The target is a universal stress protein from Bacillota.

Target sequence: MYNKILLATDGSEHSIRAASHAISLAQVDNGMIDIVYVVDGETSKSDVLHSVDKYEVKKEREEMLQPIKMKIESAGIASELHLLHGEPGPTIVEFANENHYDLVVVGSRGLNKLQTLVIGSVSHKVMKRVDCPVLVIK

Starting minibinder sequence: PPDFTLEESLGGLFRLVVVILPPGKGDDDDDDDDDDNNYNIVVILDDDPDISDEERRVLQRRLKRMIERAERILRRLREAQ

Co-folded model of the target and the binder:
Amino acid sequence: MYNKILLATDGSEHSIRAASHAISLAQVDNGMIDIVYVVDGETSKSDVLHSVDKYEVKKEREEMLQPIKMKIESAGIASELHLLHGEPGPTIVEFANENHYDLVVVGSRGLNKLQTLVIGSVSHKVMKRVDCPVLVIK
Amino acid sequence: PPDFTLEESLGGLFRLVVVILPPGKGDDDDDDDDDDNNYNIVVILDDDPDISDEERRVLQRRLKRMIERAERILRRLREAQ
């Protein structure tokens, strides 16, 4: 079934629903779930320009994601957090393919607001480039 | 090759749409590493966040079955290449 699942999240309630579905799938095969959060390139540049401590931002983002990580681990599933920087779609594709995940799970708001609108034509092309199936939780 | 779409619903509680996306052709872009041999499965799930635990288990079983079915179709499409 699915042994290595990538959950793309923005820490929102939609991501929590996506996590619940990822957990159900991983439990069947004693799989693992890694969590990826992509910091938009514009946000990353703003943090640098305003002298925001990169360590402090990373810690804050990790704390925001702890409820999801704890939910996964409470279900007996190993998980790791990954904070990445760049454009969400392409960054997730590159990370998923380089690390050979079996399934990518995204919420409708797991990347940013525009991705809810991009499930149409453009996001289909991006999703074609991930080497594994993609589950979209609306 | 055309998109393949499988759909399943349960009385307004959830809707599953499984799309098997055909390989990208070079004809829809010209400067990307577009992998023309990569069929992919995209599953869109639209469920009621307030469904019961039992209804959620039914949803999960059907989701698993739909993905497994889509994977079998995808495997046969790749063998036909």

Every structure and outcome here comes from computer prediction, and no binding has been measured.

## Round 1: positions 41 and 71

The template, meaning the best design so far, receives isoleucine 41 to histidine and glutamate 71 to aspartate. Ile41, in the binder's third strand, rests on target Pro133 and pairs backbones with Val134. Helical Glu71 hydrogen-bonds to target Tyr2. Are these replacements deleterious to binding?

Prediction: Yes, severely. The model no longer places the binder reliably. A polar ring may disturb the strand pairing, or aspartate may fall short of Tyr2, but the effects cannot be separated.

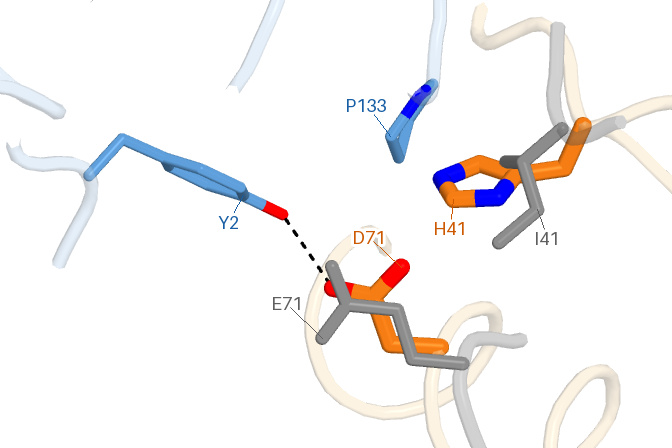
Isoleucine 41 to histidine and glutamate 71 to aspartate, with old side chains gray, new ones orange, and target Tyr2 and Pro133 blue. Throughout, dashed lines are the polar contacts of just the one model drawn; the text counts only contacts that most of the models share.

## Round 2: positions 44 and 60

Third-strand Ile44 lies against target Lys138, while helical Gln60 touches and hydrogen-bonds to target Ser24. What happens to binding with isoleucine 44 to arginine and glutamine 60 to asparagine?

Prediction: It likely falls sharply. No dependable bound arrangement emerges. Arginine may be repelled by Lys138, and asparagine has less reach, so either could be responsible.

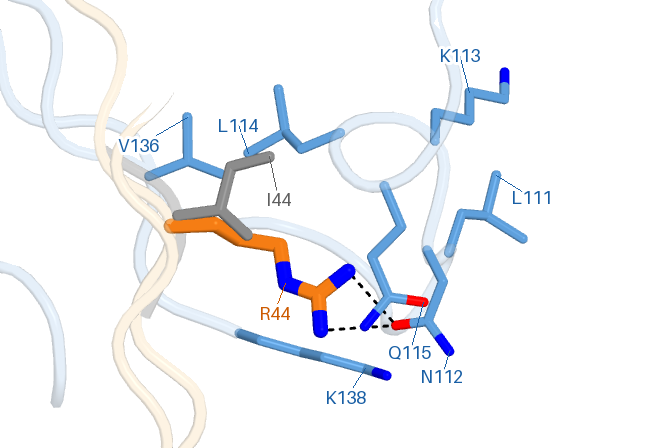
Isoleucine 44 to arginine, with target Leu114, Val136, Lys138 and neighbors.

## Round 3: position 23

The binder's Pro23 sits in a loop, without lasting target contact. Does proline 23 to lysine make the binder stick better?

Prediction: Yes, it improves binding. Lys23 forms a salt bridge with target Asp131 and a hydrogen bond to the Val130 backbone. These probably anchor the loop, although contacts also shift elsewhere. This becomes the template.

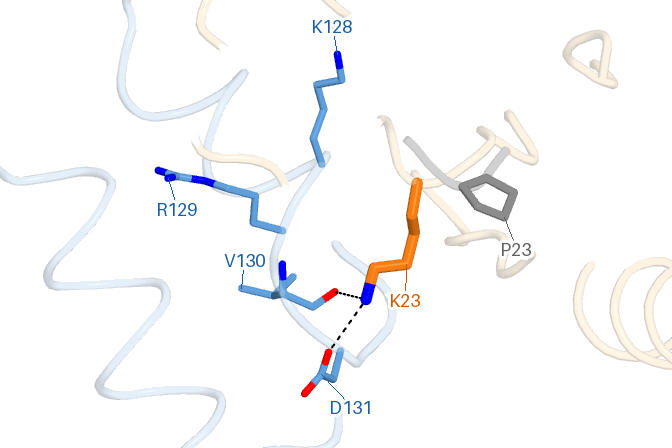
Proline 23 to lysine, beside target Lys128, Arg129, Val130 and Asp131.

## Round 4: position 43

Third-strand Val43 pairs backbones with target Val134 and Val136, and its side chain meets Leu135. Does valine 43 to alanine give a better, worse or equivalent binder?

Prediction: A worse binder. Alanine keeps all those partners, so the contacts alone do not explain it. It may fill the space less well, and it favors strands less than valine does. Val43 stays.

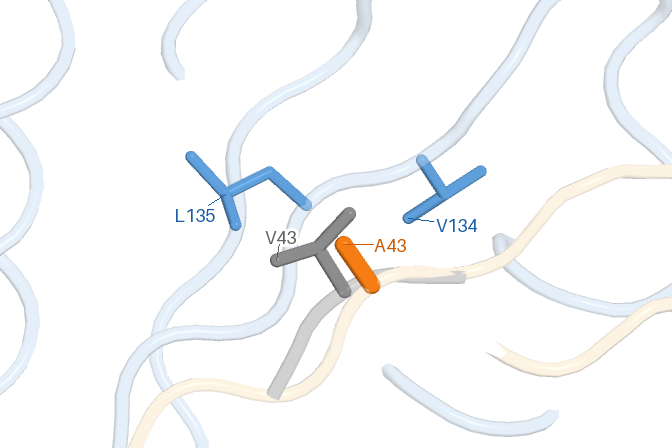
Valine 43 to alanine, beside target Val134 and Leu135.

## Round 5: position 17

Val17, in the binder's second strand, touches target Leu114. Is binding diminished by valine 17 to isoleucine?

Prediction: No, it is about the same. Ile17 has no persistent target partner, suggesting that the Leu114 contact contributes little. The template keeps valine.

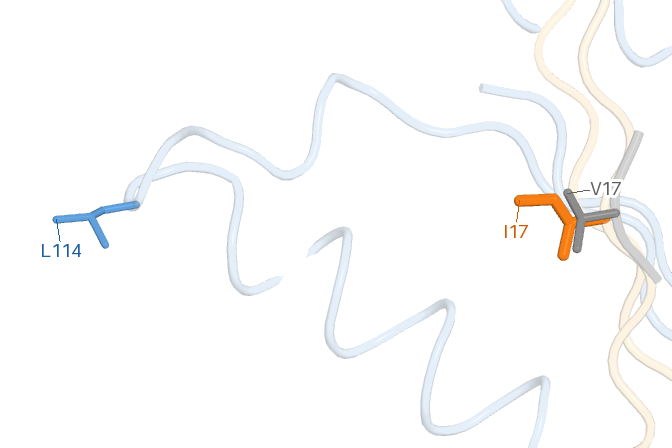
Valine 17 to isoleucine, near target Leu114.

## Round 6: position 56

Arg56, on the binder's helix, only grazes target Ser20. Is arginine 56 to phenylalanine deleterious to binding?

Prediction: No, it is advantageous. Phe56 settles against Ser20, His21 and Ser24 on a target helix, and the binder's Gln60 gains hydrogen bonds to the latter two. A flat ring probably covers this surface better than a flexible, charged chain. Phe56 joins the template.

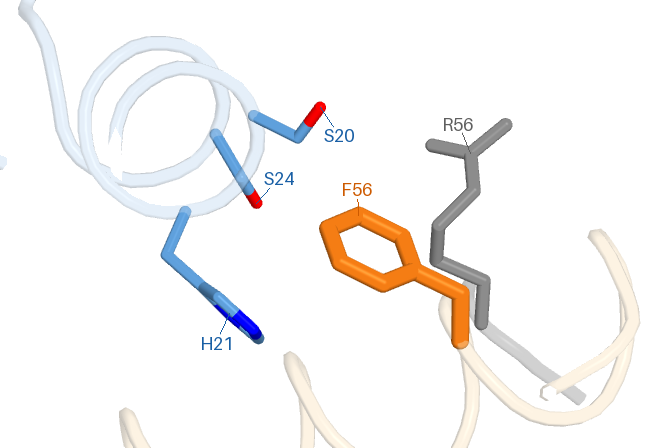
Arginine 56 to phenylalanine, with target Ser20, His21 and Ser24.

## Round 7: positions 12 and 79

Neither the binder's loop residue Gly12 nor its helical Glu79 holds on to the target. What happens to binding with glycine 12 to asparagine and glutamate 79 to alanine?

Prediction: It likely stays put. Neither new residue engages the target, which probably explains the indifference. Neither is kept.

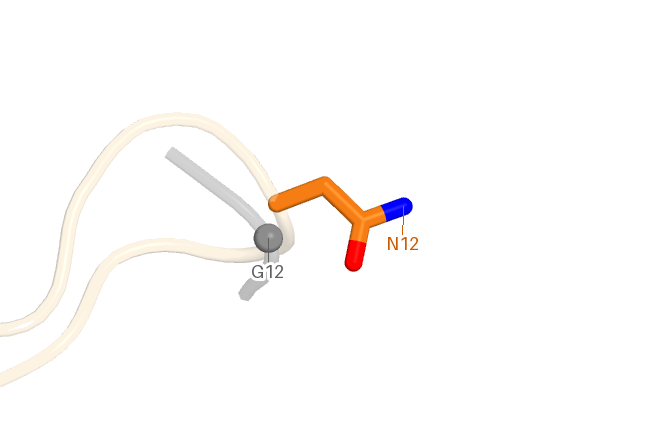
Glycine 12 to asparagine, with no target residue close enough to draw.

## Round 8: position 60

The binder's Gln60 now hydrogen-bonds to target His21 and Ser24 and leans on Ser24. Would you expect glutamine 60 to methionine to make the binder stick better?

Prediction: No, binding stays roughly where it was. Met60 nestles against His21, Ser24 and Leu25, so nonpolar packing seems to compensate for the lost hydrogen bonds. The template is unchanged.

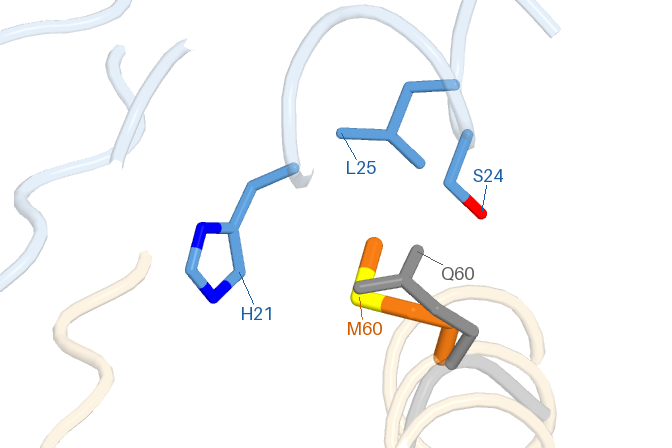
Glutamine 60 to methionine, with target His21, Ser24 and Leu25.

## Round 9: positions 24 and 60

The binder's loop residue Gly24 brushes target Lys128 and Arg129, and Gln60 still bonds to target His21 and Ser24. Evaluate glycine 24 to alanine with glutamine 60 to methionine: better binder, worse binder, or equivalent?

Prediction: A better binder. Ala24 makes a backbone hydrogen bond with Lys128 and presses on Arg129, while Met60 packs as in round 8. Since methionine alone was neutral, alanine probably supplies the gain, perhaps by stiffening the loop. Both enter the template.

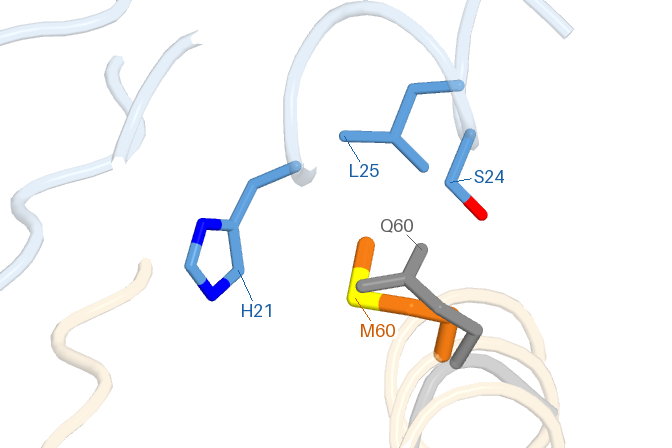
Glutamine 60 to methionine, shown against target His21, Ser24 and Leu25.

## Round 10: position 42

Third-strand Val42 contacts target Met127. Is binding diminished in the valine 42 to isoleucine variant?

Prediction: No, it is essentially unchanged. Ile42 keeps Met127 and also reaches Val134. Either branched hydrophobic side chain apparently suffices, and valine remains.

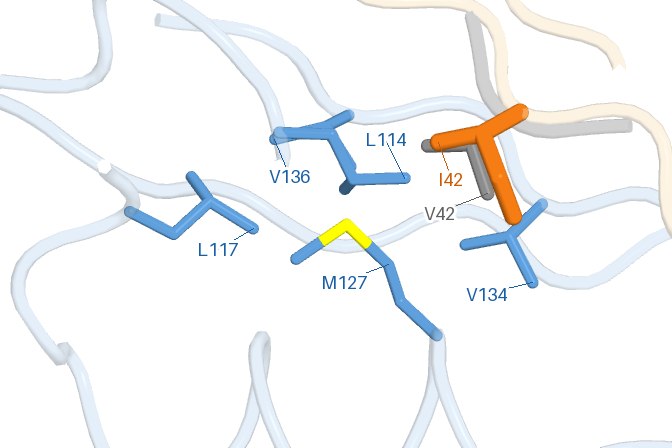
Valine 42 to isoleucine, with target Met127, Val134 and nearby hydrophobic residues.

## Round 11: position 64

The binder's helical Lys64 hydrogen-bonds to the backbone of target Ser24 and lies along Leu25. Is lysine 64 to isoleucine deleterious to binding?

Prediction: No, it is neutral. Ile64 gives up the hydrogen bond but touches both Met1 and Leu25, plausibly an even trade. Lysine is retained.

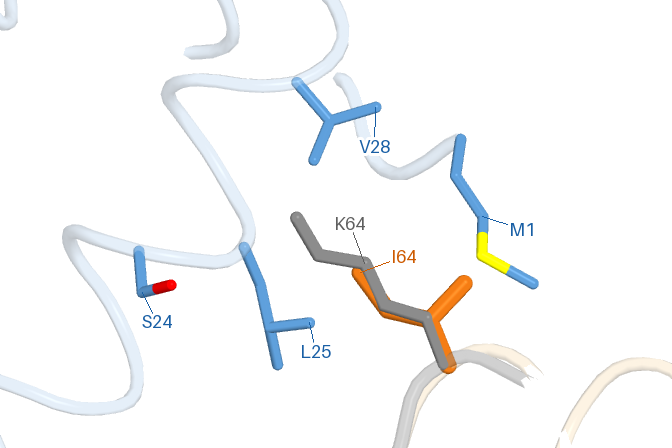
Lysine 64 to isoleucine, with target Met1, Ser24, Leu25 and Val28.

## Round 12: positions 1 and 27

The binder's terminal Pro1 has no regular target partner, and its loop residue Asp27 skims target Arg129. What happens to binding with proline 1 to glycine and aspartate 27 to tryptophan?

Prediction: It likely goes up. Trp27 spreads across target Pro90, Val93, Lys125 and Arg129, and the binder's Lys23 gains packing against Lys128 and Arg129. The large ring suits nonpolar side chains and the hydrocarbon stems of basic ones. Gly1 stays out of contact, making tryptophan the likelier cause, though it is not tested alone. Both are carried forward.

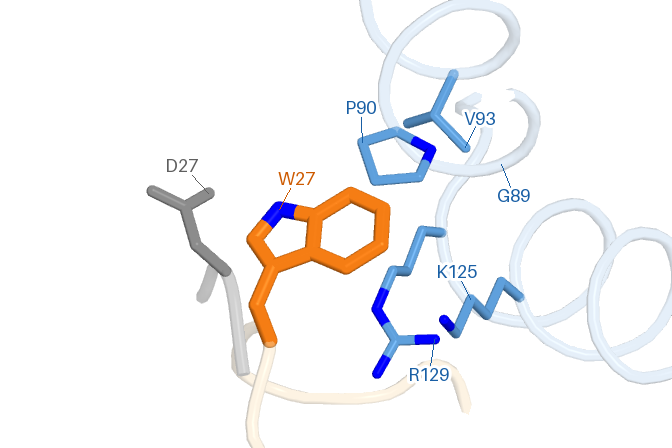
Aspartate 27 to tryptophan, with target Gly89, Pro90, Val93, Lys125 and Arg129.

## Round 13: position 63

Leu63, on the binder's helix, rests against target Leu25. Does leucine 63 to histidine help the binder stick?

Prediction: No, it makes binding worse. His63 touches Leu25 and Leu135, but the binder's Pro49, Phe56 and Met60 lose contact with target Arg17, Ser20 and His21, respectively. A polar ring between leucines may unsettle the helix's fit. Leu63 stays.

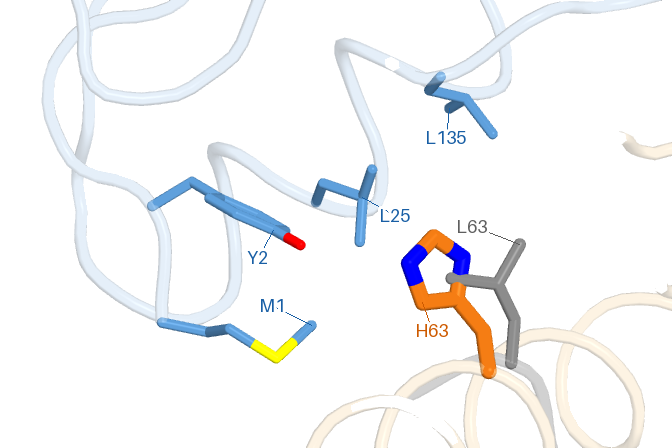
Leucine 63 to histidine, with target Met1, Tyr2, Leu25 and Leu135.

## Round 14: positions 68 and 79

The template's helical Glu68 and Glu79 make no sustained contact with the target. Do glutamate 68 to arginine and glutamate 79 to alanine give a better, worse or equivalent binder?

Prediction: Equivalent. Both new residues remain unengaged, and a hydrogen bond gained from the backbone of binder Asp28 to target Arg129 brings no evident benefit. The template stands.

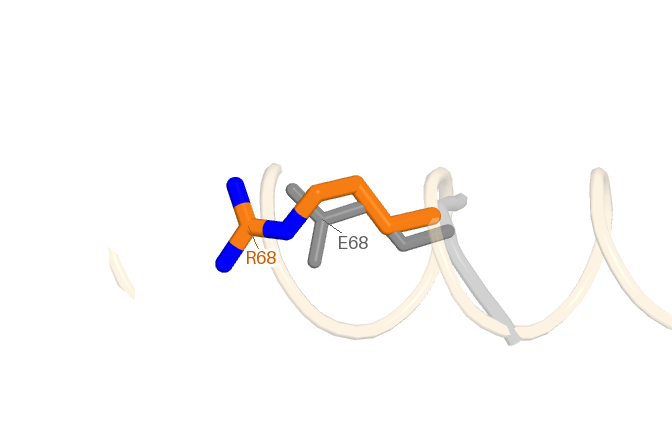
Glutamate 68 to arginine, with no target residue near enough to show.

## Round 15: positions 8 and 21

Glu8, in the binder's first strand, lacks a stable target contact, while second-strand Leu21 leans on target Lys128. Is binding diminished by glutamate 8 to tyrosine with leucine 21 to serine?

Prediction: Yes, it is diminished. Neither new residue holds the target. The binder's Pro22 loses its backbone hydrogen bond to Lys128, and Lys23 its packing on Lys128 and Arg129. Leucine may brace this loop, though a contribution from tyrosine cannot be excluded. Both replacements are dropped.

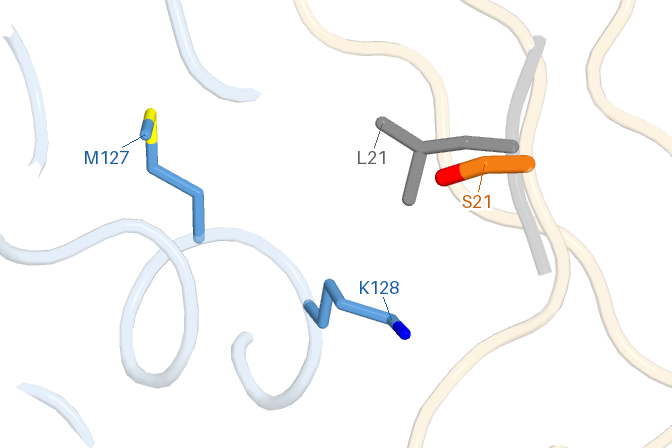
Leucine 21 to serine, beside target Met127 and Lys128.

## Round 16: position 68

The binder's helical Glu68 still has no steady target partner. Is glutamate 68 to arginine, on its own, deleterious to binding?

Prediction: No, it is neutral. Arginine finds no partner either, so charge here seems unimportant. Glutamate remains.

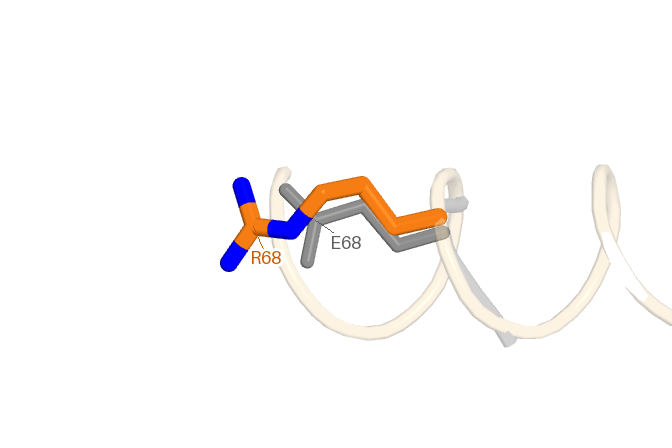
Glutamate 68 to arginine, with no target residue within drawing range.

## Round 17: position 40

Third-strand Asn40 hydrogen-bonds to the backbone of target Met127 and Cys132. What happens to binding in the asparagine 40 to serine variant?

Prediction: It likely goes down. Ser40 only brushes Met127, Lys128 and Val130, and the binder's Lys23 loses its packing and its hydrogen bond to Val130. Serine is probably too short to bridge the target's backbone as the amide does. Asn40 stays.

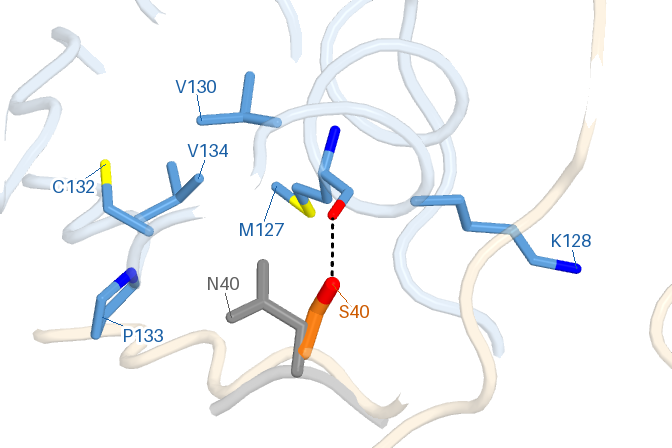
Asparagine 40 to serine, with target Met127, Cys132 and surrounding residues.

## What the predictions favor

The best design is the template from round 12, carrying Gly1, Lys23, Ala24, Trp27, Phe56 and Met60. It is predicted to bind far better than the start, with a confidently modelled interface.

Final sequence: GPDFTLEESLGGLFRLVVVILPKAKGWDDDDDDDDDNNYNIVVILDDDPDISDEEFRVLMRRLKRMIERAERILRRLREAQ

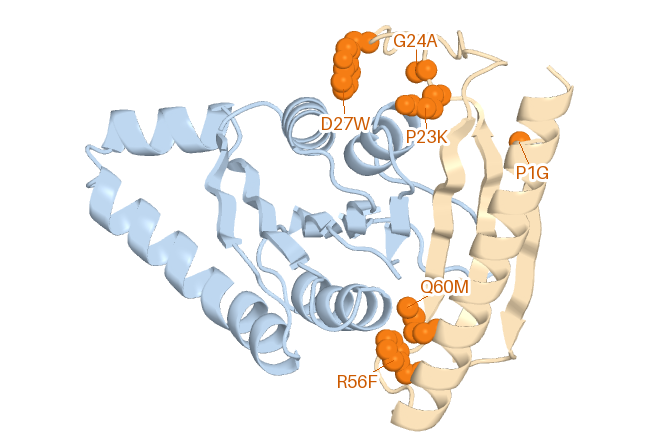
The final complex, with the target pale blue, the binder pale orange, and side chains that differ from the start as orange spheres.

The predictions favor a binder strand, residues 41 to 45, paired with the target's backbone from Val134 to Lys138. It wants an amide at 40 and branched hydrophobic side chains at 42 and 43, and its Asp47 forms a salt bridge with target Arg17.

Against the target's helix from Ser20 to Leu25, the model prefers an aromatic ring at binder position 56 and leucine at 63. Positions 60 and 64 accept either hydrogen bonding or nonpolar packing.

Around target Lys128 to Asp131, the favored binder has lysine at 23 for the salt bridge, alanine at 24, and probably leucine at 21 and tryptophan at 27, which reaches Pro90 and Val93.

The predictions argue against shrinking binder residues 40 or 43, or placing histidine at 63. The costliest changes are His41 with Asp71 and Arg44 with Asn60, each tested only as a pair. The replacements tried at 12, 68 and 79, which lack steady target contact, offer no predicted gain.